# Side-chain replacements in a nanobody designed against an archaeal plasmid stabilization protein

The target was a plasmid stabilization protein from Archaea.

Target sequence: MGYKVQLHTDVSKYLAKLAKDAPKDAERCRDALRELGRDPFTSRSGVDISPWQGEEFDYRIRVGRHRFGYRVDKDEKTVLVDAGRLK

Starting nanobody, numbered sequentially along the chain: QVQLVESGGGSVQAGGSLRLSCAASGKTSSIKTMGWFRQAPGKEREGVAALIIILGYTYYADSVKGRFTVSLDNAKNTVYLQMNSLKPEDTALYYCAATTEDLLESLEPENYDYWGQGTQVTVSA

Modelled complex:
Amino acid sequence: MGYKVQLHTDVSKYLAKLAKDAPKDAERCRDALRELGRDPFTSRSGVDISPWQGEEFDYRIRVGRHRFGYRVDKDEKTVLVDAGRLK
Amino acid sequence: QVQLVESGGGSVQAGGSLRLSCAASGKTSSIKTMGWFRQAPGKEREGVAALIIILGYTYYADSVKGRFTVSLDNAKNTVYLQMNSLKPEDTALYYCAATTEDLLESLEPENYDYWGQGTQVTVSA
């Protein structure tokens, strides 16, 4: 198994609101975040990962207009998704 | 503190169906993810399916996809596992589990805090 994907409450609320307002976008975001559990480091088809320039995250993943910042704890094999927003 | 009680297990012939129930009580508002696990004799406990409550999102082990469906009845604080097209290899003790974290795609037993006693499912050839 790969990495556990744990969502901050703010991200869960963001996705829950998106599921009501734009369900196809919510589905795409969930699918992309699920892919981080398989490999949180490598960009690939449908998984657009970049290093984060600041200190608050390790990476960001882009899903259409949506951005999610996350950290990777290799020792605990955990992806911590801490923030989501539109850009 | 959370208590989980499973029910609905039993014996059925291959190709049959069963519906398991998991009634949650106690501090149920703290529960964010619920899952189903199973353990066959001589094997390790394995994840079957889970549901993230706030999202209504469900995910499944590959071995049960298309045959099993997890669902939630908020009014009864009850999670169900509908098991269709049952096979002898589905024979196991089935456990309900819960945690206070939003876990996307985790079917690892060590990530769950609360456990039921288990309900036996036996599928005859």

All structures and binding outcomes were computational predictions, and none was checked by experiment.

## p.Leu104Arg

Replacing Leu104 in the binder's CDR3 with arginine greatly reduced predicted binding. The leucine had formed a backbone-to-backbone hydrogen bond with target Val5 and rested against target Val5 and Leu33, whereas the arginine candidate could not be placed reliably. This nonpolar patch between a strand and a helix probably accommodated a charge poorly. Leu104 was retained.

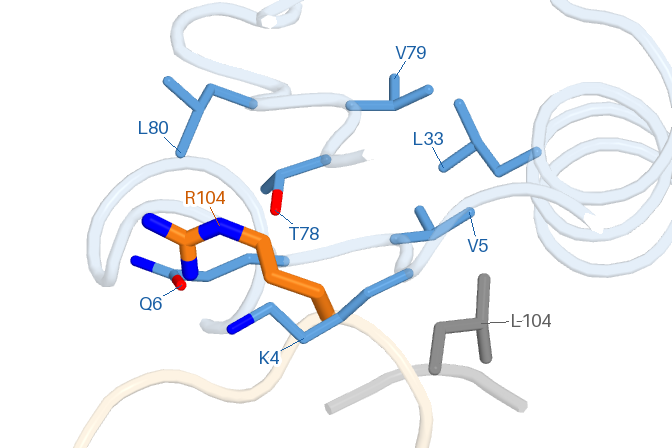
Close-up of p.Leu104Arg laid onto the earlier design's pose, with the old side chain in gray, the new one in orange and target residues, including Val5 and Leu33, in blue. Dashes in these pictures mark polar contacts in a single prediction; the text counts only contacts that most of the models share.

## p.Asn111Ser

The CDR3 replacement p.Asn111Ser left predicted binding essentially unchanged. Asparagine had lain against target Lys4, which the shorter serine only grazed, suggesting that close contact here contributed little. The starting nanobody remained the best design so far.

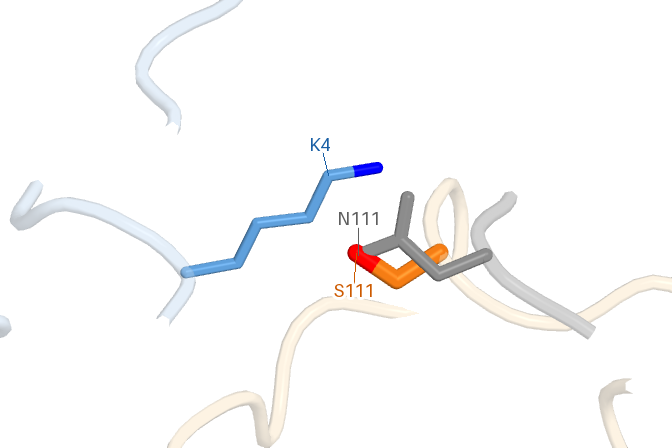
Binder replacement p.Asn111Ser beside target Lys4.

## p.Asp102Met and p.Ser106Glu

Computed binding went down when p.Asp102Met and p.Ser106Glu were combined in CDR3. Binder Asp102 had paired its backbone with that of target Leu7 and hydrogen-bonded to target Ser12, while binder Ser106 had made no consistent contact. The candidate had no dependable bound arrangement. Methionine may have been a poor substitute for a polar group beside Ser12, but the effects of the two replacements could not be separated. Neither was kept.

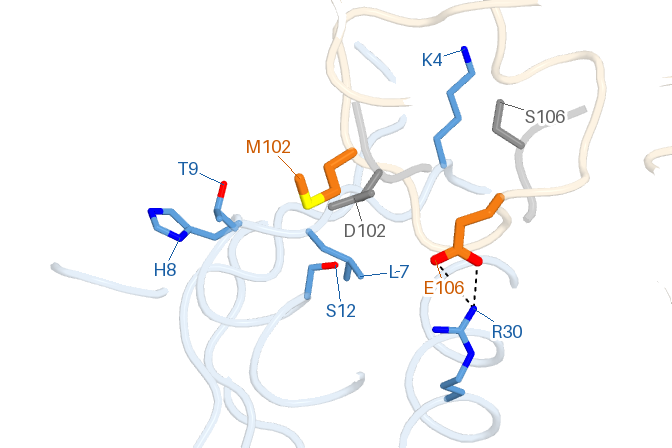
Binder replacements p.Asp102Met and p.Ser106Glu, with target residues including Leu7, Ser12 and Arg30.

## p.Asn111Arg

The candidate carrying p.Asn111Arg was a poorer predicted binder than the starting design. Its position on the target was uncertain, so the former contact with target Lys4 could not be traced. Because serine had been tolerated, added bulk or a positive charge near that lysine was a likelier cause than the loss of asparagine itself. The replacement was discarded.

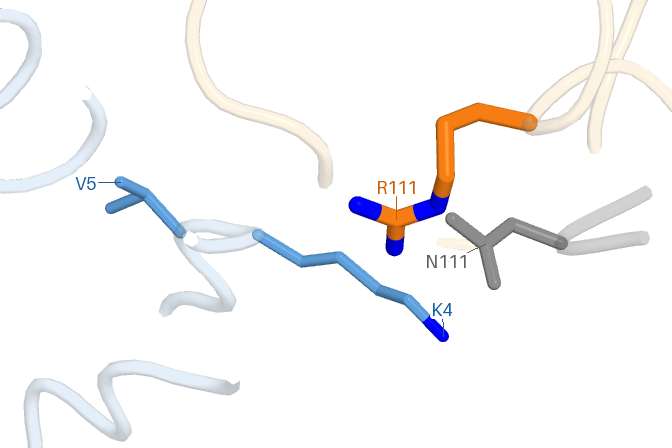
Binder replacement p.Asn111Arg with target Lys4 and Val5.

## p.Tyr57Leu

In CDR2, p.Tyr57Leu was predicted to be harmful. The tyrosine had leaned on target Arg30 and hydrogen-bonded to target Arg34, both helical residues, and the leucine candidate gave no trustworthy complex. An aromatic ring offers a broad, flat surface to an arginine side chain, which branched leucine may have failed to reproduce. Tyr57 stayed in place.

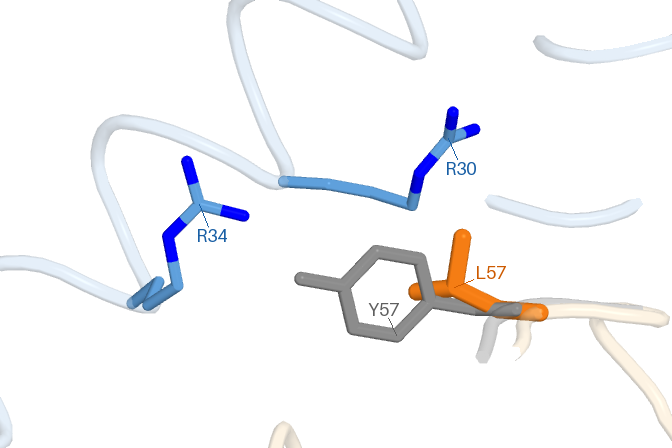
Binder replacement p.Tyr57Leu with target Arg30 and Arg34.

## p.Leu104Glu

With p.Leu104Glu in CDR3, predicted binding was reduced. Leucine's contacts with target Val5 and Leu33 gave way to a poorly defined interface. Both a positive and a negative side chain had now fared badly here, which pointed to a need for nonpolar character. The starting design was retained.

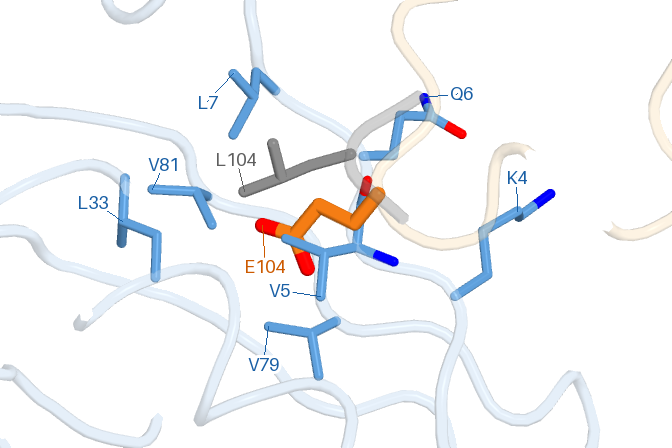
Binder replacement p.Leu104Glu laid onto the earlier design's pose, with target residues including Val5, Leu7 and Leu33.

## p.Lys32Tyr

With p.Lys32Tyr in CDR1, computed binding went down. Lysine had hydrogen-bonded to target Thr9, but no reliable placement emerged for the tyrosine candidate. A rigid, neutral ring may have suited this site less well than a flexible, positively charged chain. The replacement was not carried forward.

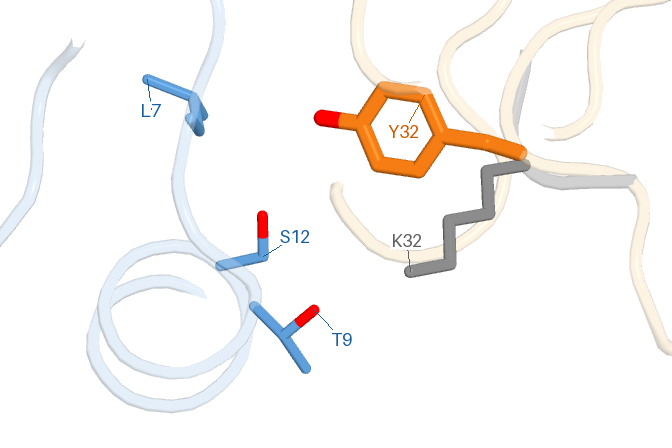
Binder replacement p.Lys32Tyr laid onto the earlier design's pose, with target Leu7, Thr9 and Ser12.

## p.Asn111Pro

Placing p.Asn111Pro in CDR3 gave a poorer predicted binder than the starting design. Asparagine had rested against target Lys4, but the proline candidate's interface was too uncertain to describe. Proline restricts the backbone and lacks an amide hydrogen, so it may have distorted the loop in a way that serine had not. Binder Asn111 was kept.

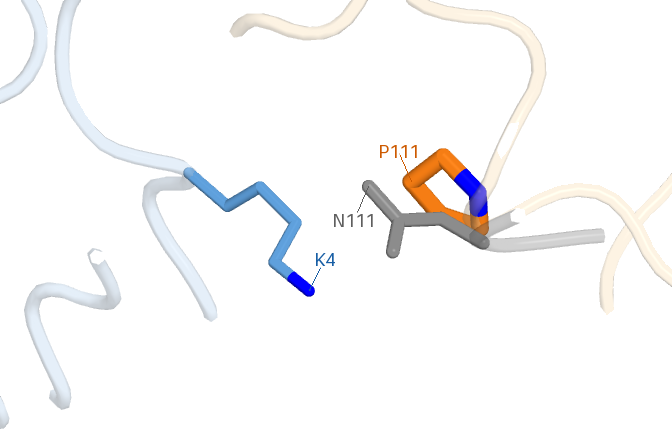
Binder replacement p.Asn111Pro beside target Lys4.

## p.Leu104Met

The CDR3 replacement p.Leu104Met was predicted to be harmless, with no clear gain. Methionine preserved the backbone hydrogen bond to target Val5 and the contacts with target Val5 and Leu33, and it also reached target Leu7 and Arg30. Its tolerance fitted a preference for a sizeable nonpolar side chain, although the wider reach brought no evident benefit. The best design so far kept leucine.

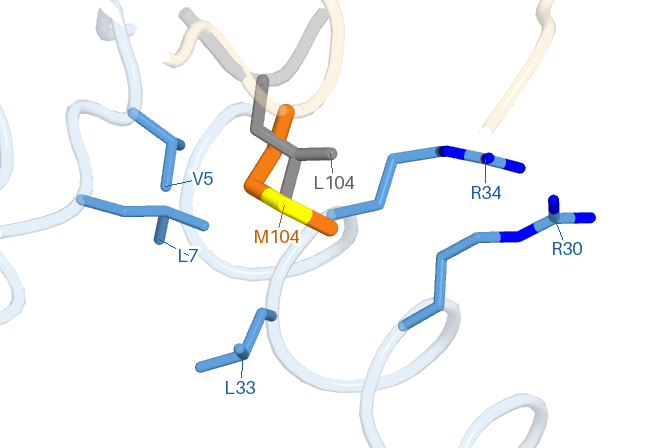
Binder replacement p.Leu104Met with target Val5, Leu7, Arg30, Leu33 and Arg34.

## p.Tyr57Phe and p.Glu101Gln

Together, p.Tyr57Phe in CDR2 and p.Glu101Gln in CDR3 improved predicted binding. Phenylalanine still rested against target Arg30 but, lacking the hydroxyl, lost the hydrogen bond to target Arg34. Glutamine kept glutamate's contact with target Gln6 and added a hydrogen bond to it, plausibly because an amide can donate as well as accept.

Neither replacement was examined alone, so the gain could not be assigned to one of them. Set beside the leucine result, it suggested that the ring at binder position 57 mattered more than the hydroxyl. This candidate became the best design so far, and both replacements were carried forward.

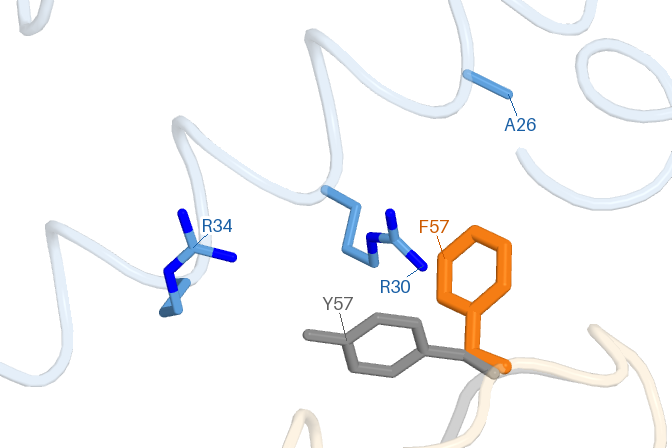
Binder replacement p.Tyr57Phe with target Ala26, Arg30 and Arg34.

## p.Glu105Arg

Introducing p.Glu105Arg into CDR3 made computed binding fall sharply. In the best design so far, binder Glu105 lay against target Arg34 and formed a salt bridge with it. The arginine candidate had no well-defined binding mode. Reversing the charge probably exchanged attraction for repulsion near target Arg30 and Arg34, and glutamate was retained.

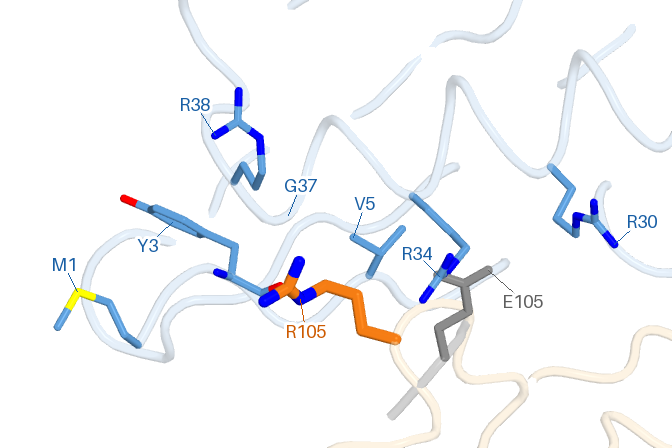
Binder replacement p.Glu105Arg with target residues including Arg30, Arg34 and Arg38.

## p.Phe57Met and p.Leu104Ala

The candidate combining p.Phe57Met in CDR2 with p.Leu104Ala in CDR3 was a much poorer predicted binder. Binder Phe57 had contacted target Arg30, and binder Leu104 had sat against target Val5, Leu33 and Arg34. After the change, the complex could not be modelled with confidence. Removing the ring, shrinking the nonpolar side chain at position 104, or both could have been responsible. Both replacements were dropped.

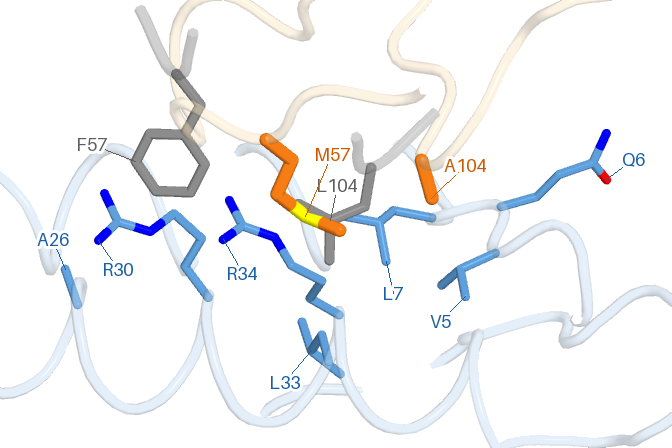
Binder replacements p.Phe57Met and p.Leu104Ala, with target residues including Val5, Arg30, Leu33 and Arg34.

## p.Asp102Trp

In CDR3, p.Asp102Trp was predicted to be very harmful. Aspartate had linked the target's strand and helix through its backbone pairing with Leu7 and its hydrogen bond to Ser12. The tryptophan candidate's contacts were too uncertain to interpret. As may have happened with methionine, a larger and mostly nonpolar side chain probably fitted badly where a small polar one had served. Asp102 was kept.

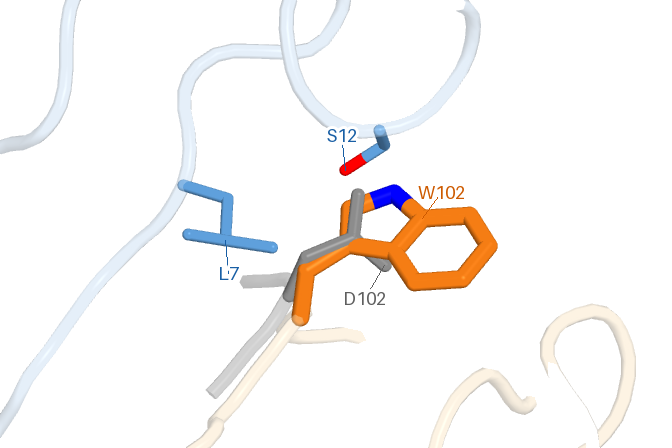
Binder replacement p.Asp102Trp with target Leu7 and Ser12.

## p.Ile54Phe

The CDR2 replacement p.Ile54Phe greatly reduced predicted binding. Isoleucine had only brushed the helical target residues Ser12, Lys13 and Ala16, yet the phenylalanine candidate lacked a reliable bound position. Such light contacts did not account for so large a loss, although there may have been too little room for a ring. The best design so far was unaltered.

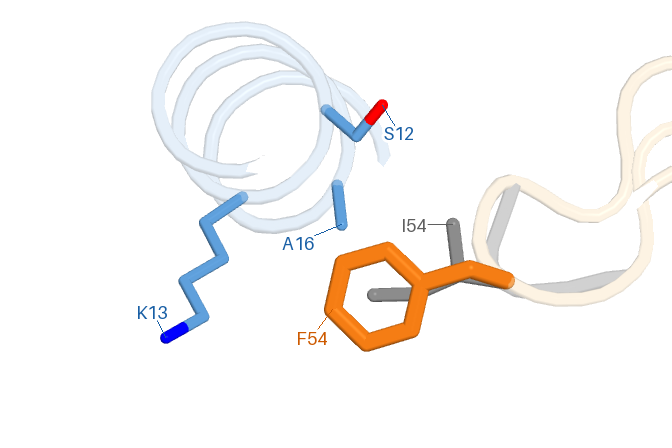
Binder replacement p.Ile54Phe with target Ser12, Lys13 and Ala16.

## p.Lys32Arg

With p.Lys32Arg in CDR1, computed binding went up by a large margin. Lysine's hydrogen bond to target Thr9 gave way to a glancing contact from arginine, while binder Asp102 gained close contact with target Leu7. These modest changes did not explain the size of the improvement. Unlike tyrosine, arginine preserved a long, positively charged side chain, and it may have helped the nearby CDR3 settle against the target's strand. This candidate became the best design so far.

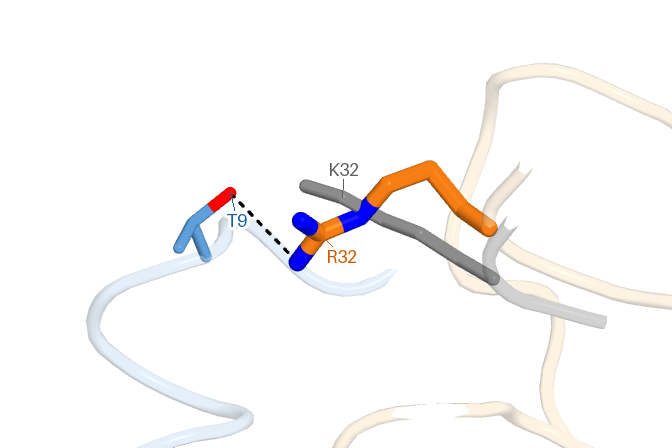
Binder replacement p.Lys32Arg beside target Thr9.

## p.Leu104Phe

The CDR3 replacement p.Leu104Phe was predicted to be helpful. Phenylalanine kept the backbone hydrogen bond to target Val5 and leucine's contacts with target Val5, Leu33 and Arg34, and it extended to target Leu7 and Arg30. Elsewhere, binder Arg32 came to rest against target Thr9, and binder Glu105 lost its close packing with target Arg34 while keeping the salt bridge.

Methionine had reached Leu7 and Arg30 without benefit in the starting design, so reach alone seemed an insufficient explanation. The larger, more rigid ring may have filled the site better. The replacement was kept.

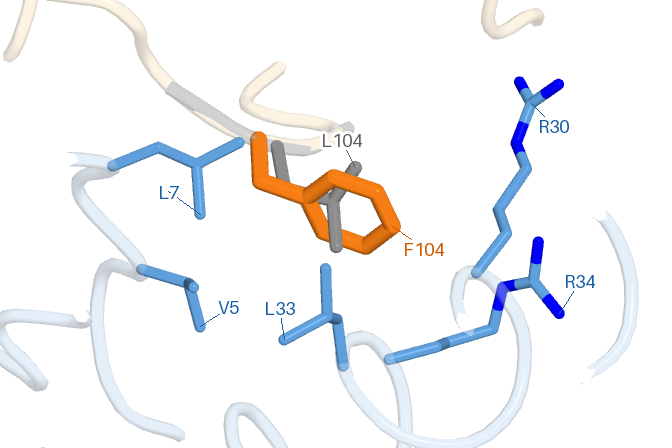
Binder replacement p.Leu104Phe with target Val5, Leu7, Arg30, Leu33 and Arg34.

## p.Lys32Arg, p.Tyr57Phe, p.Glu101Gln and p.Leu104Phe combined

The best design overall carried these four replacements. It was a far better predicted binder than the starting nanobody, and its interface was modelled with confidence.

Final sequence: QVQLVESGGGSVQAGGSLRLSCAASGKTSSIRTMGWFRQAPGKEREGVAALIIILGFTYYADSVKGRFTVSLDNAKNTVYLQMNSLKPEDTALYYCAATTQDLFESLEPENYDYWGQGTQVTVSA

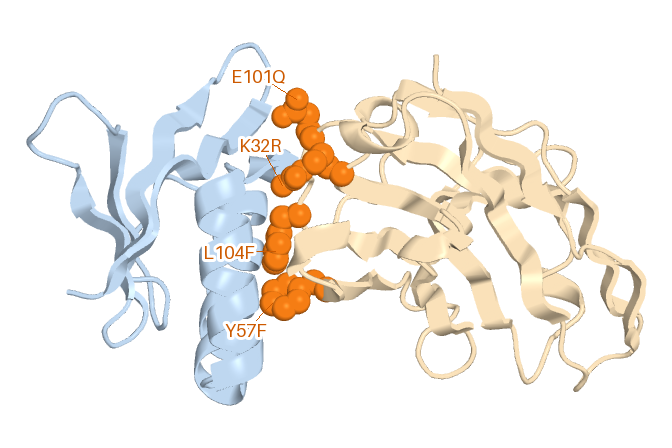
The whole final complex, with the target in pale blue, the binder in pale orange and the side chains that differ from the start as orange spheres.

The predictions favored a CDR3 running along the target's strand, with binder residues 102 and 104 paired through their backbones to target Leu7 and Val5. Position 104 called for a large nonpolar side chain, with phenylalanine the best of those tried. Small, polar Asp102 suited target Ser12, and acidic Glu105 formed salt bridges with target Arg30 and Arg34. Outside CDR3, the favored binder had Arg32, which hydrogen-bonded to target Thr9 in the final model, and aliphatic Ile54 and Leu55 against the helix spanning target Ser12 to Ala16. Binder Phe57 against target Ala19 and Arg30, and binder Gln101 beside target Gln6, were favored as a pair.

The predictions argued against a charge at binder position 104, arginine at 105, and aromatic side chains at 32, 54 or 102. Leucine at 57 was also disfavored, as was methionine there combined with alanine at 104. Binder position 111 tolerated small polar residues, but neither arginine nor proline.